The target is a PF08974 domain protein from Bacillota.

Target sequence: MKIDFDNKQMDLLNKIGFPFSLSEDLSDDDILLIDEKVSEYFQLNGIDNDRVNDIGFLCESIIDCIS

Starting antibody Fv, numbered sequentially along each chain: VH: EVQLVQSGAEVKKPGESLKISCKGSGYRFALYYIAWVRQMPGKGLEWMGMIFPRDSDTRYSPSFQGQVTISADKSITTAYLQWSSLKASDTAMYYCARDGRLFRGNLAYWGQGTLVTVSS VL: DIVMTQTPLSSPVTLGQPASISCRSSQSVEYSDEHIRLSWLQQRPGQPPRLLIYKASTRASGVPDRFSGSGAGTDFTLKISRVEAEDVGVYYCMQYFELPFTFGGGTKVEIK

Predicted starting complex, target first:
Amino acid sequence: MKIDFDNKQMDLLNKIGFPFSLSEDLSDDDILLIDEKVSEYFQLNGIDNDRVNDIGFLCESIIDCIS
Amino acid sequence: EVQLVQSGAEVKKPGESLKISCKGSGYRFALYYIAWVRQMPGKGLEWMGMIFPRDSDTRYSPSFQGQVTISADKSITTAYLQWSSLKASDTAMYYCARDGRLFRGNLAYWGQGTLVTVSS
Amino acid sequence: DIVMTQTPLSSPVTLGQPASISCRSSQSVEYSDEHIRLSWLQQRPGQPPRLLIYKASTRASGVPDRFSGSGAGTDFTLKISRVEAEDVGVYYCMQYFELPFTFGGGTKVEIK
Repeated sequence: MKIDFDNKQMDLLNKIGFPFSLSEDLSDDDILLIDEKVSEYFQLNGIDNDRVNDIGFLCESIIDCIS
Repeated sequence: EVQLVQSGAEVKKPGESLKISCKGSGYRFALYYIAWVRQMPGKGLEWMGMIFPRDSDTRYSPSFQGQVTISADKSITTAYLQWSSLKASDTAMYYCARDGRLFRGNLAYWGQGTLVTVSS
Repeated sequence: DIVMTQTPLSSPVTLGQPASISCRSSQSVEYSDEHIRLSWLQQRPGQPPRLLIYKASTRASGVPDRFSGSGAGTDFTLKISRVEAEDVGVYYCMQYFELPFTFGGGTKVEIK
């Protein structure tokens, strides 16, 4: 599966870091790892004062792309 | 298919402890919040709190903070709601629901409910 | 906490006629991403709740198109275009904009 992430999504994914190229065909295992790491990043960085912040919205948008 | 199956009805006395369960199947359990919702007899729905099973991040409504404990065991895909000392006012139907990933909030899947009756 | 206020408390409706249920939030439940964090649930007698609408206007899977949601800001509406016998029950709005998530008090729909 090849996914066209936008510039903000790619910046975040590159910041998280993955052992595969995000711009090439992604295996089912690659998708699962993105899912796991982005969900973790959301929990650590995506919530302020009981609300979703801009980082959280970006995480949600990535999860939408891989769903 | 996504399913949430709750433990059976309970009849208890005041002061007793209780732990009820919600077993999820058909999805990646660790990656979705499980919410607990109370419905007192003849009343509306009350959001009690939720847990993210992967890291046990647990959030409570202020009305239930300190009154119940929400937990999960991801190895058996099960969430729990527990009381250390039940009161008669805890008599209610308790639902678990799969809350959305990442605060997406679309409670699309519900358990069948666990009726808890607390009386002398 | 965001308070959700539903009206009416009870809505007796003639079979085949429309029903309209209002929900008002004490503050906006819309994020800057255009997604309104407002859901509608249906609870038929003796059953668990069922998701009808999320994001104010998106029907959940398997929900008939006679159910529609609308609204923005703090004022939201659930409409049933032609009430059927199976639509009897209590309808709740819920906000998932901020913790704690909160429900409206419910609106009972019944056939008169």

All structures and binding outcomes described here are computed rather than measured.

With heavy-chain D57V, the binder is predicted to bind much more tightly. The CDR-H2 aspartate only grazes target Q43, whereas valine rests against it, and removing a negative charge may also suit this acidic target. This design becomes the reference.

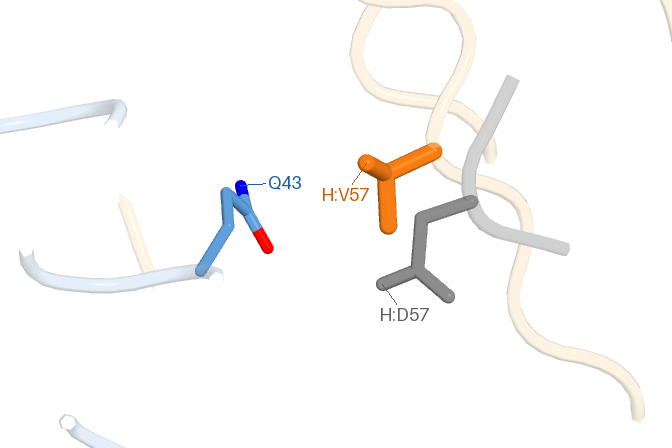
Heavy-chain D57V beside target Q43, with the old side chain gray, the new one orange and the target blue. Only one of the repeated predictions is pictured each time, with dashes for its possible hydrogen bonds; the text goes by what most predictions agree on, which may be fewer bonds.

The predicted effect of heavy-chain F103S and R104F on binding is strongly negative. In CDR-H3, serine gives up the hydrophobic patch of target F42, I47 and V52. F104 takes over that patch, but the arginine's salt bridges to target E60 and D64 disappear and the binder shifts. Neither substitution is kept.

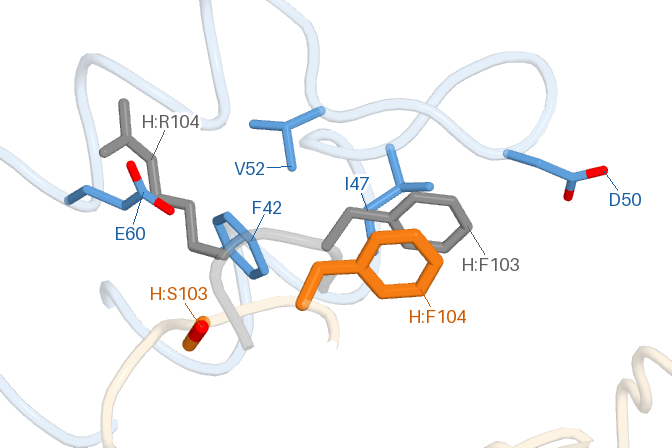
Heavy-chain F103S and R104F near target F42, I47, D50, V52 and E60, with the old binder overlaid on the new pose.

After heavy-chain R104F alone, the computed affinity is much lower. F104 displaces heavy-chain F103 from target F42 and I47, apparently sacrificing the salt bridges for a patch that is already covered. The reference stands.

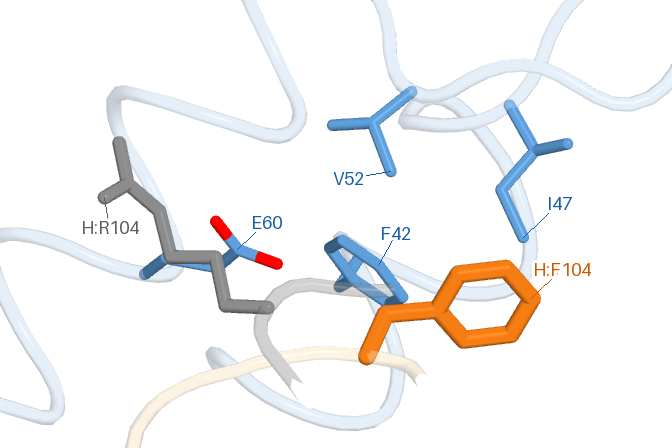
Heavy-chain R104F overlaid near target F42, I47, V52 and E60.

With heavy-chain F103M, the binder is expected to bind about as tightly. Methionine covers target F42, I47 and V52 as phenylalanine does, although a backbone hydrogen bond to target E60 is lost. The patch seems not to require an aromatic ring. The reference keeps F103.

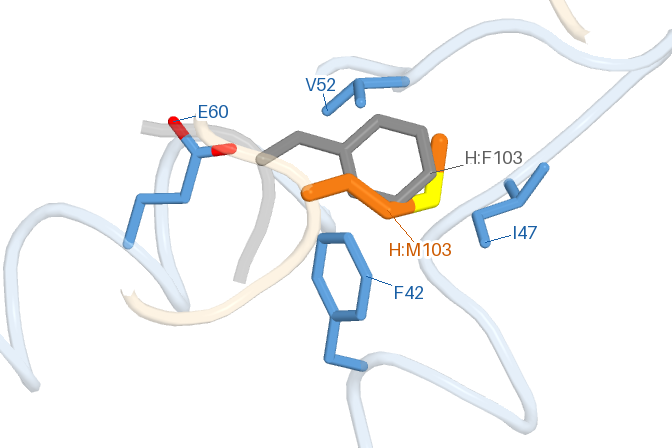
Heavy-chain F103M with target F42, I47, V52 and E60.

The modelled effect of heavy-chain Y32R and R104F is strongly positive. In CDR-H1, Y32 has no stable contact, whereas R32 forms a salt bridge with target D35 and a hydrogen bond with S39, taking both over from heavy-chain R101. Nearby, heavy-chain R28 and L31 gain contacts, while position 104 loses its hold on the target. Since R104F alone is unfavorable, R32 probably drives the gain. Both substitutions enter the reference.

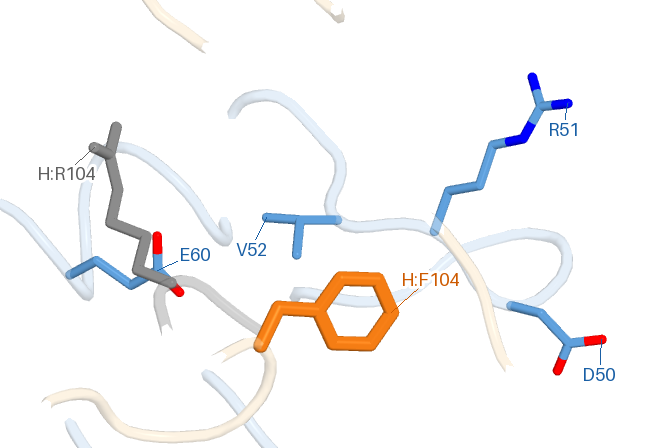
Heavy-chain R104F overlaid near target D50, R51, V52 and E60.

After heavy-chain R59G and light-chain Y31V, the predicted affinity is lower. Glycine loses the CDR-H2 contact with target I47. In CDR-L1, valine still reaches target F57 but loses the tyrosine's packing against R51 and V52 and its hydrogen bond to the V52 backbone. Either loss could be responsible, and the pair is dropped.

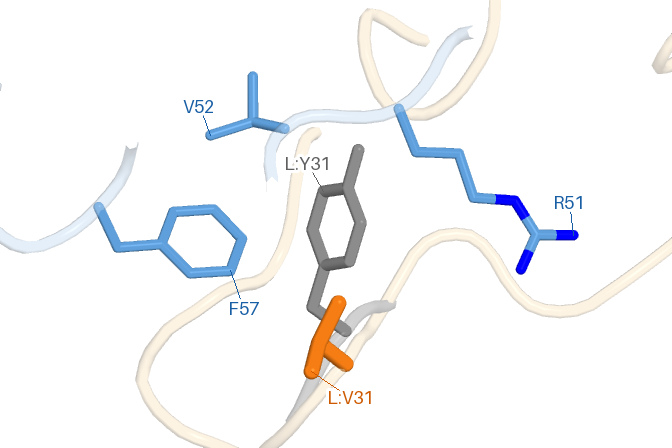
Light-chain Y31V with target R51, V52 and F57.

With heavy-chain R28Y and F52Q, the binder is predicted to bind far less tightly. Tyrosine preserves neither the arginine's grip on target L32 nor its salt bridge to D35. Glutamine only brushes target Q43, where phenylalanine lies against both S39 and Q43. Both changes plausibly loosen the hold on this helix, and the reference is unchanged.

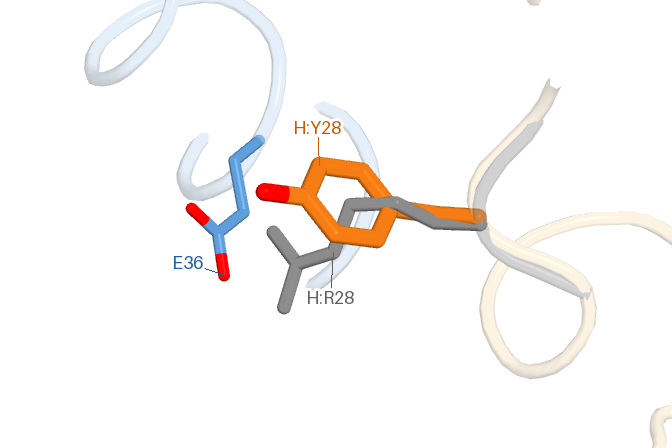
Heavy-chain R28Y overlaid near target E36.

The computed effect of heavy-chain L31I and G100Y is positive. Isoleucine meets target D35, E36 and S39 just as leucine does, and position 100 has no lasting contact before or after, so direct contacts do not explain the gain. Elsewhere, heavy-chain D55 and R59 gain hydrogen bonds to target Q43, and heavy-chain F104 replaces F103 on the hydrophobic patch, suggesting an indirect effect on loop arrangement. This design becomes the reference.

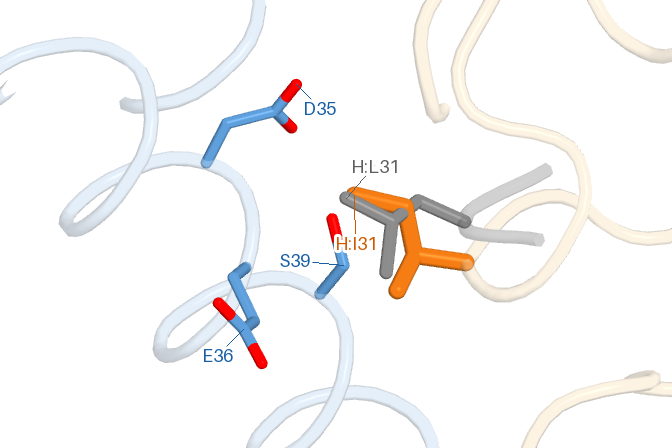
Heavy-chain L31I with target D35, E36 and S39.

After heavy-chain R32Y and light-chain L99N, the modelled affinity is much lower. The reversion removes the bonds from position 32 to target D35 and S39, and the binder shifts, with heavy-chain R101 returning to D35. In CDR-L3, asparagine loses the leucine's packing and backbone hydrogen bond with target D50. The result fits an important role for R32 without isolating it, and neither change is retained.

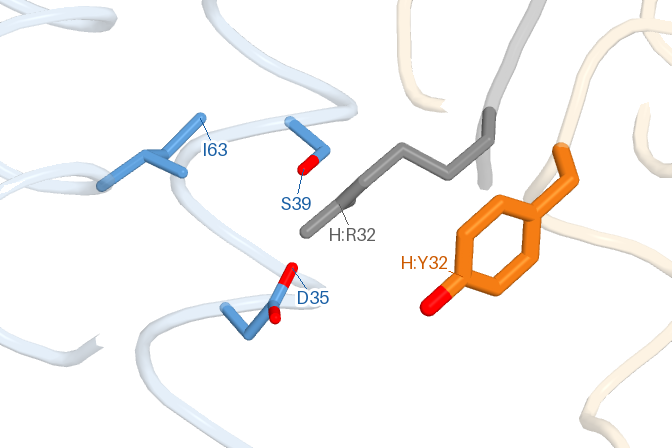
Heavy-chain R32Y with target D35, S39 and I63.

With heavy-chain F104G, the binder is expected to bind less tightly. Glycine abandons target F42, I47 and V52 and the backbone hydrogen bond to E60. Heavy-chain F103 refills the patch but leaves target E60. F104 stays, and its value appears to depend on the surrounding substitutions, given its earlier cost.

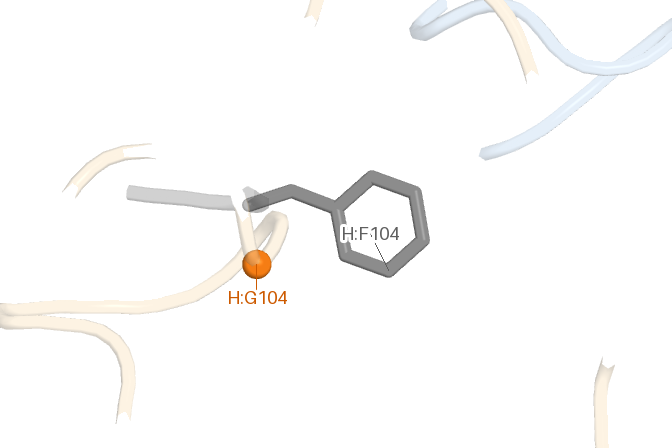
Heavy-chain F104G, with the old binder overlaid on the new pose.

The predicted effect of heavy-chain Y33M and F104D is strongly negative. Methionine loses the tyrosine's packing against target F42 and Q43 and its hydrogen bond to Q43. Aspartate keeps the backbone bond to target E60 but vacates the hydrophobic patch and sits near D64, where repulsion is likely. Both are discarded.

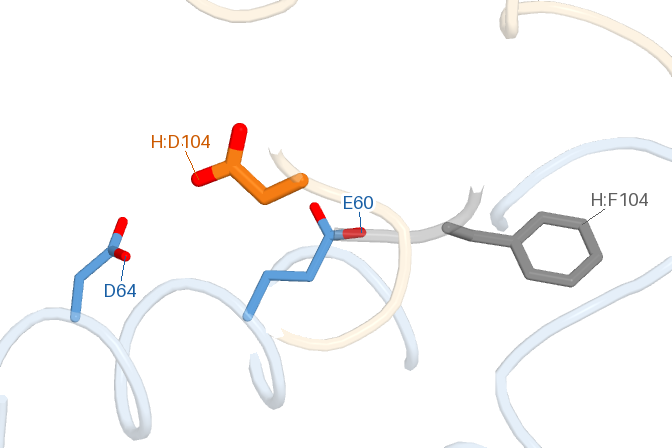
Heavy-chain F104D overlaid near target E60 and D64.

After heavy-chain V57D, the computed affinity is lower. The restored aspartate forms a hydrogen bond with target Q43, which valine now only skims, but heavy-chain Y33 and R59 lose their own bonds to that residue. The new bond seems to disrupt a more useful network, so valine remains.

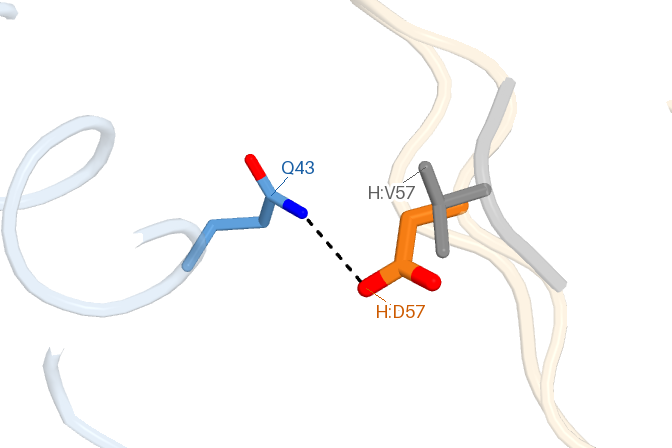
Heavy-chain V57D with target Q43.

With heavy-chain R28I and L102V, the binder is predicted to bind less tightly. Isoleucine loses the arginine's hydrogen bond to the target L32 backbone and its salt bridge, which in this reference is with E36. In CDR-H3, leucine spans target S39, F42, C59, E60 and I63, whereas the shorter valine reaches only E60. The cost cannot be assigned to either substitution, and neither is kept.

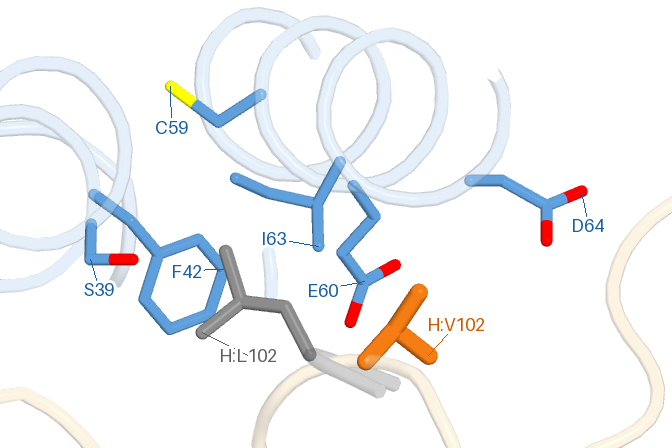
Heavy-chain L102V with target S39, F42, C59, E60, I63 and D64.

The modelled effect of heavy-chain Y33F and R54S is roughly neutral. Phenylalanine loses the hydrogen bond to target Q43 but still lies against F42 and Q43, suggesting that the ring matters more than the hydroxyl. Serine exchanges the CDR-H2 salt bridges to target E36 and E40 for a hydrogen bond to E40. The reference stands.

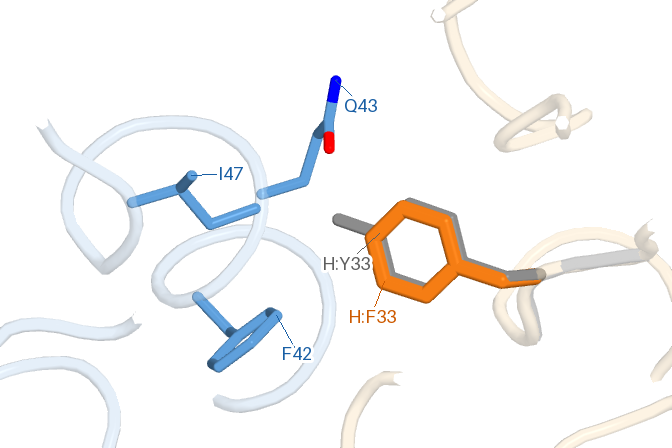
Heavy-chain Y33F with target F42, Q43 and I47.

After heavy-chain R28V and light-chain L99K, the expected affinity is much lower. Valine loses the bonds to target L32 and E36. Lysine gains a salt bridge to target D50 but forfeits the backbone hydrogen bond there, and heavy-chain I31 and Y33 also lose contacts. The added charge pair apparently cannot offset these losses, and the design is set aside.

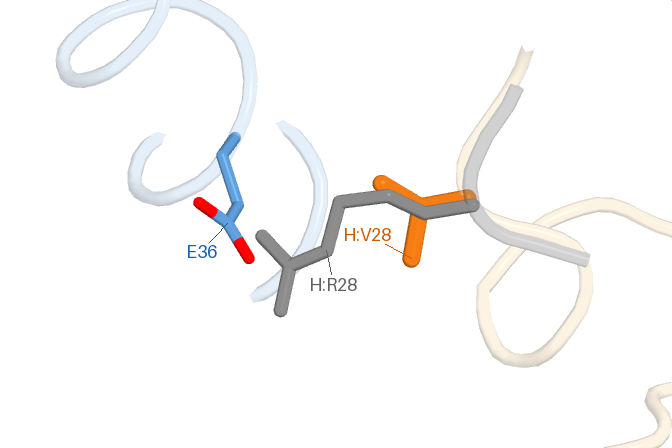
Heavy-chain R28V overlaid near target E36.

With heavy-chain R54S alone, the binder is predicted to bind about as tightly. A hydrogen bond to target E40 again replaces the salt bridges to E36 and E40. Heavy-chain R28 and F52 settle against those glutamates, which may compensate. The reference keeps R54.

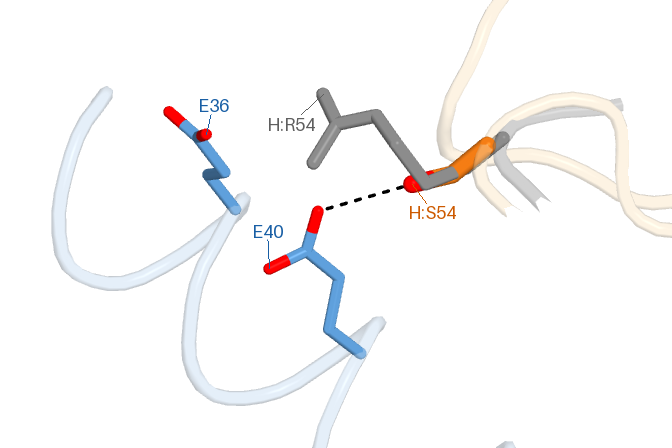
Heavy-chain R54S with target E36 and E40.

The best design carries heavy-chain L31I, Y32R, D57V, G100Y and R104F. Its interface is modelled with confidence, and it is predicted to bind much more tightly than the starting antibody.

Final sequence: VH: EVQLVQSGAEVKKPGESLKISCKGSGYRFAIRYIAWVRQMPGKGLEWMGMIFPRDSVTRYSPSFQGQVTISADKSITTAYLQWSSLKASDTAMYYCARDYRLFFGNLAYWGQGTLVTVSS VL: DIVMTQTPLSSPVTLGQPASISCRSSQSVEYSDEHIRLSWLQQRPGQPPRLLIYKASTRASGVPDRFSGSGAGTDFTLKISRVEAEDVGVYYCMQYFELPFTFGGGTKVEIK

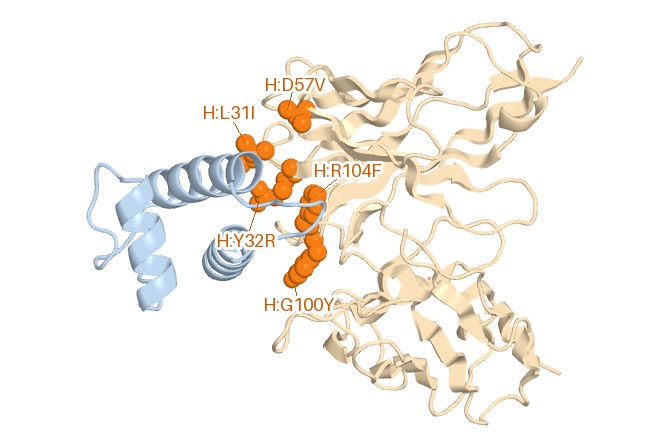
The final complex, with the target pale blue, the binder pale orange and the substituted side chains as orange spheres.

The predictions favor a binder that pairs positive charge along the target's acidic helix with hydrophobic cover beside it. On the heavy chain, this means arginines at 28 and 32 facing target L32, D35, E36 and S39, an aromatic ring at 33 against target F42 and Q43, and valine rather than aspartate at 57. In CDR-H3, they favor leucine at 102 reaching between the target helices, and a large hydrophobic residue at 103 or 104 over target F42, I47 and V52. Heavy-chain position 54 tolerates serine. Light-chain Y31 and L99, which bond to the backbone of target V52 and D50, appear worth preserving, although the evidence for them, as for heavy-chain 28, 33 and 102, comes only from paired substitutions.

The predictions disfavor acidic side chains near target E60 and D64, shortening the residues that fill hydrophobic surfaces, and giving up salt bridges merely to compete for a patch that a neighbor already covers.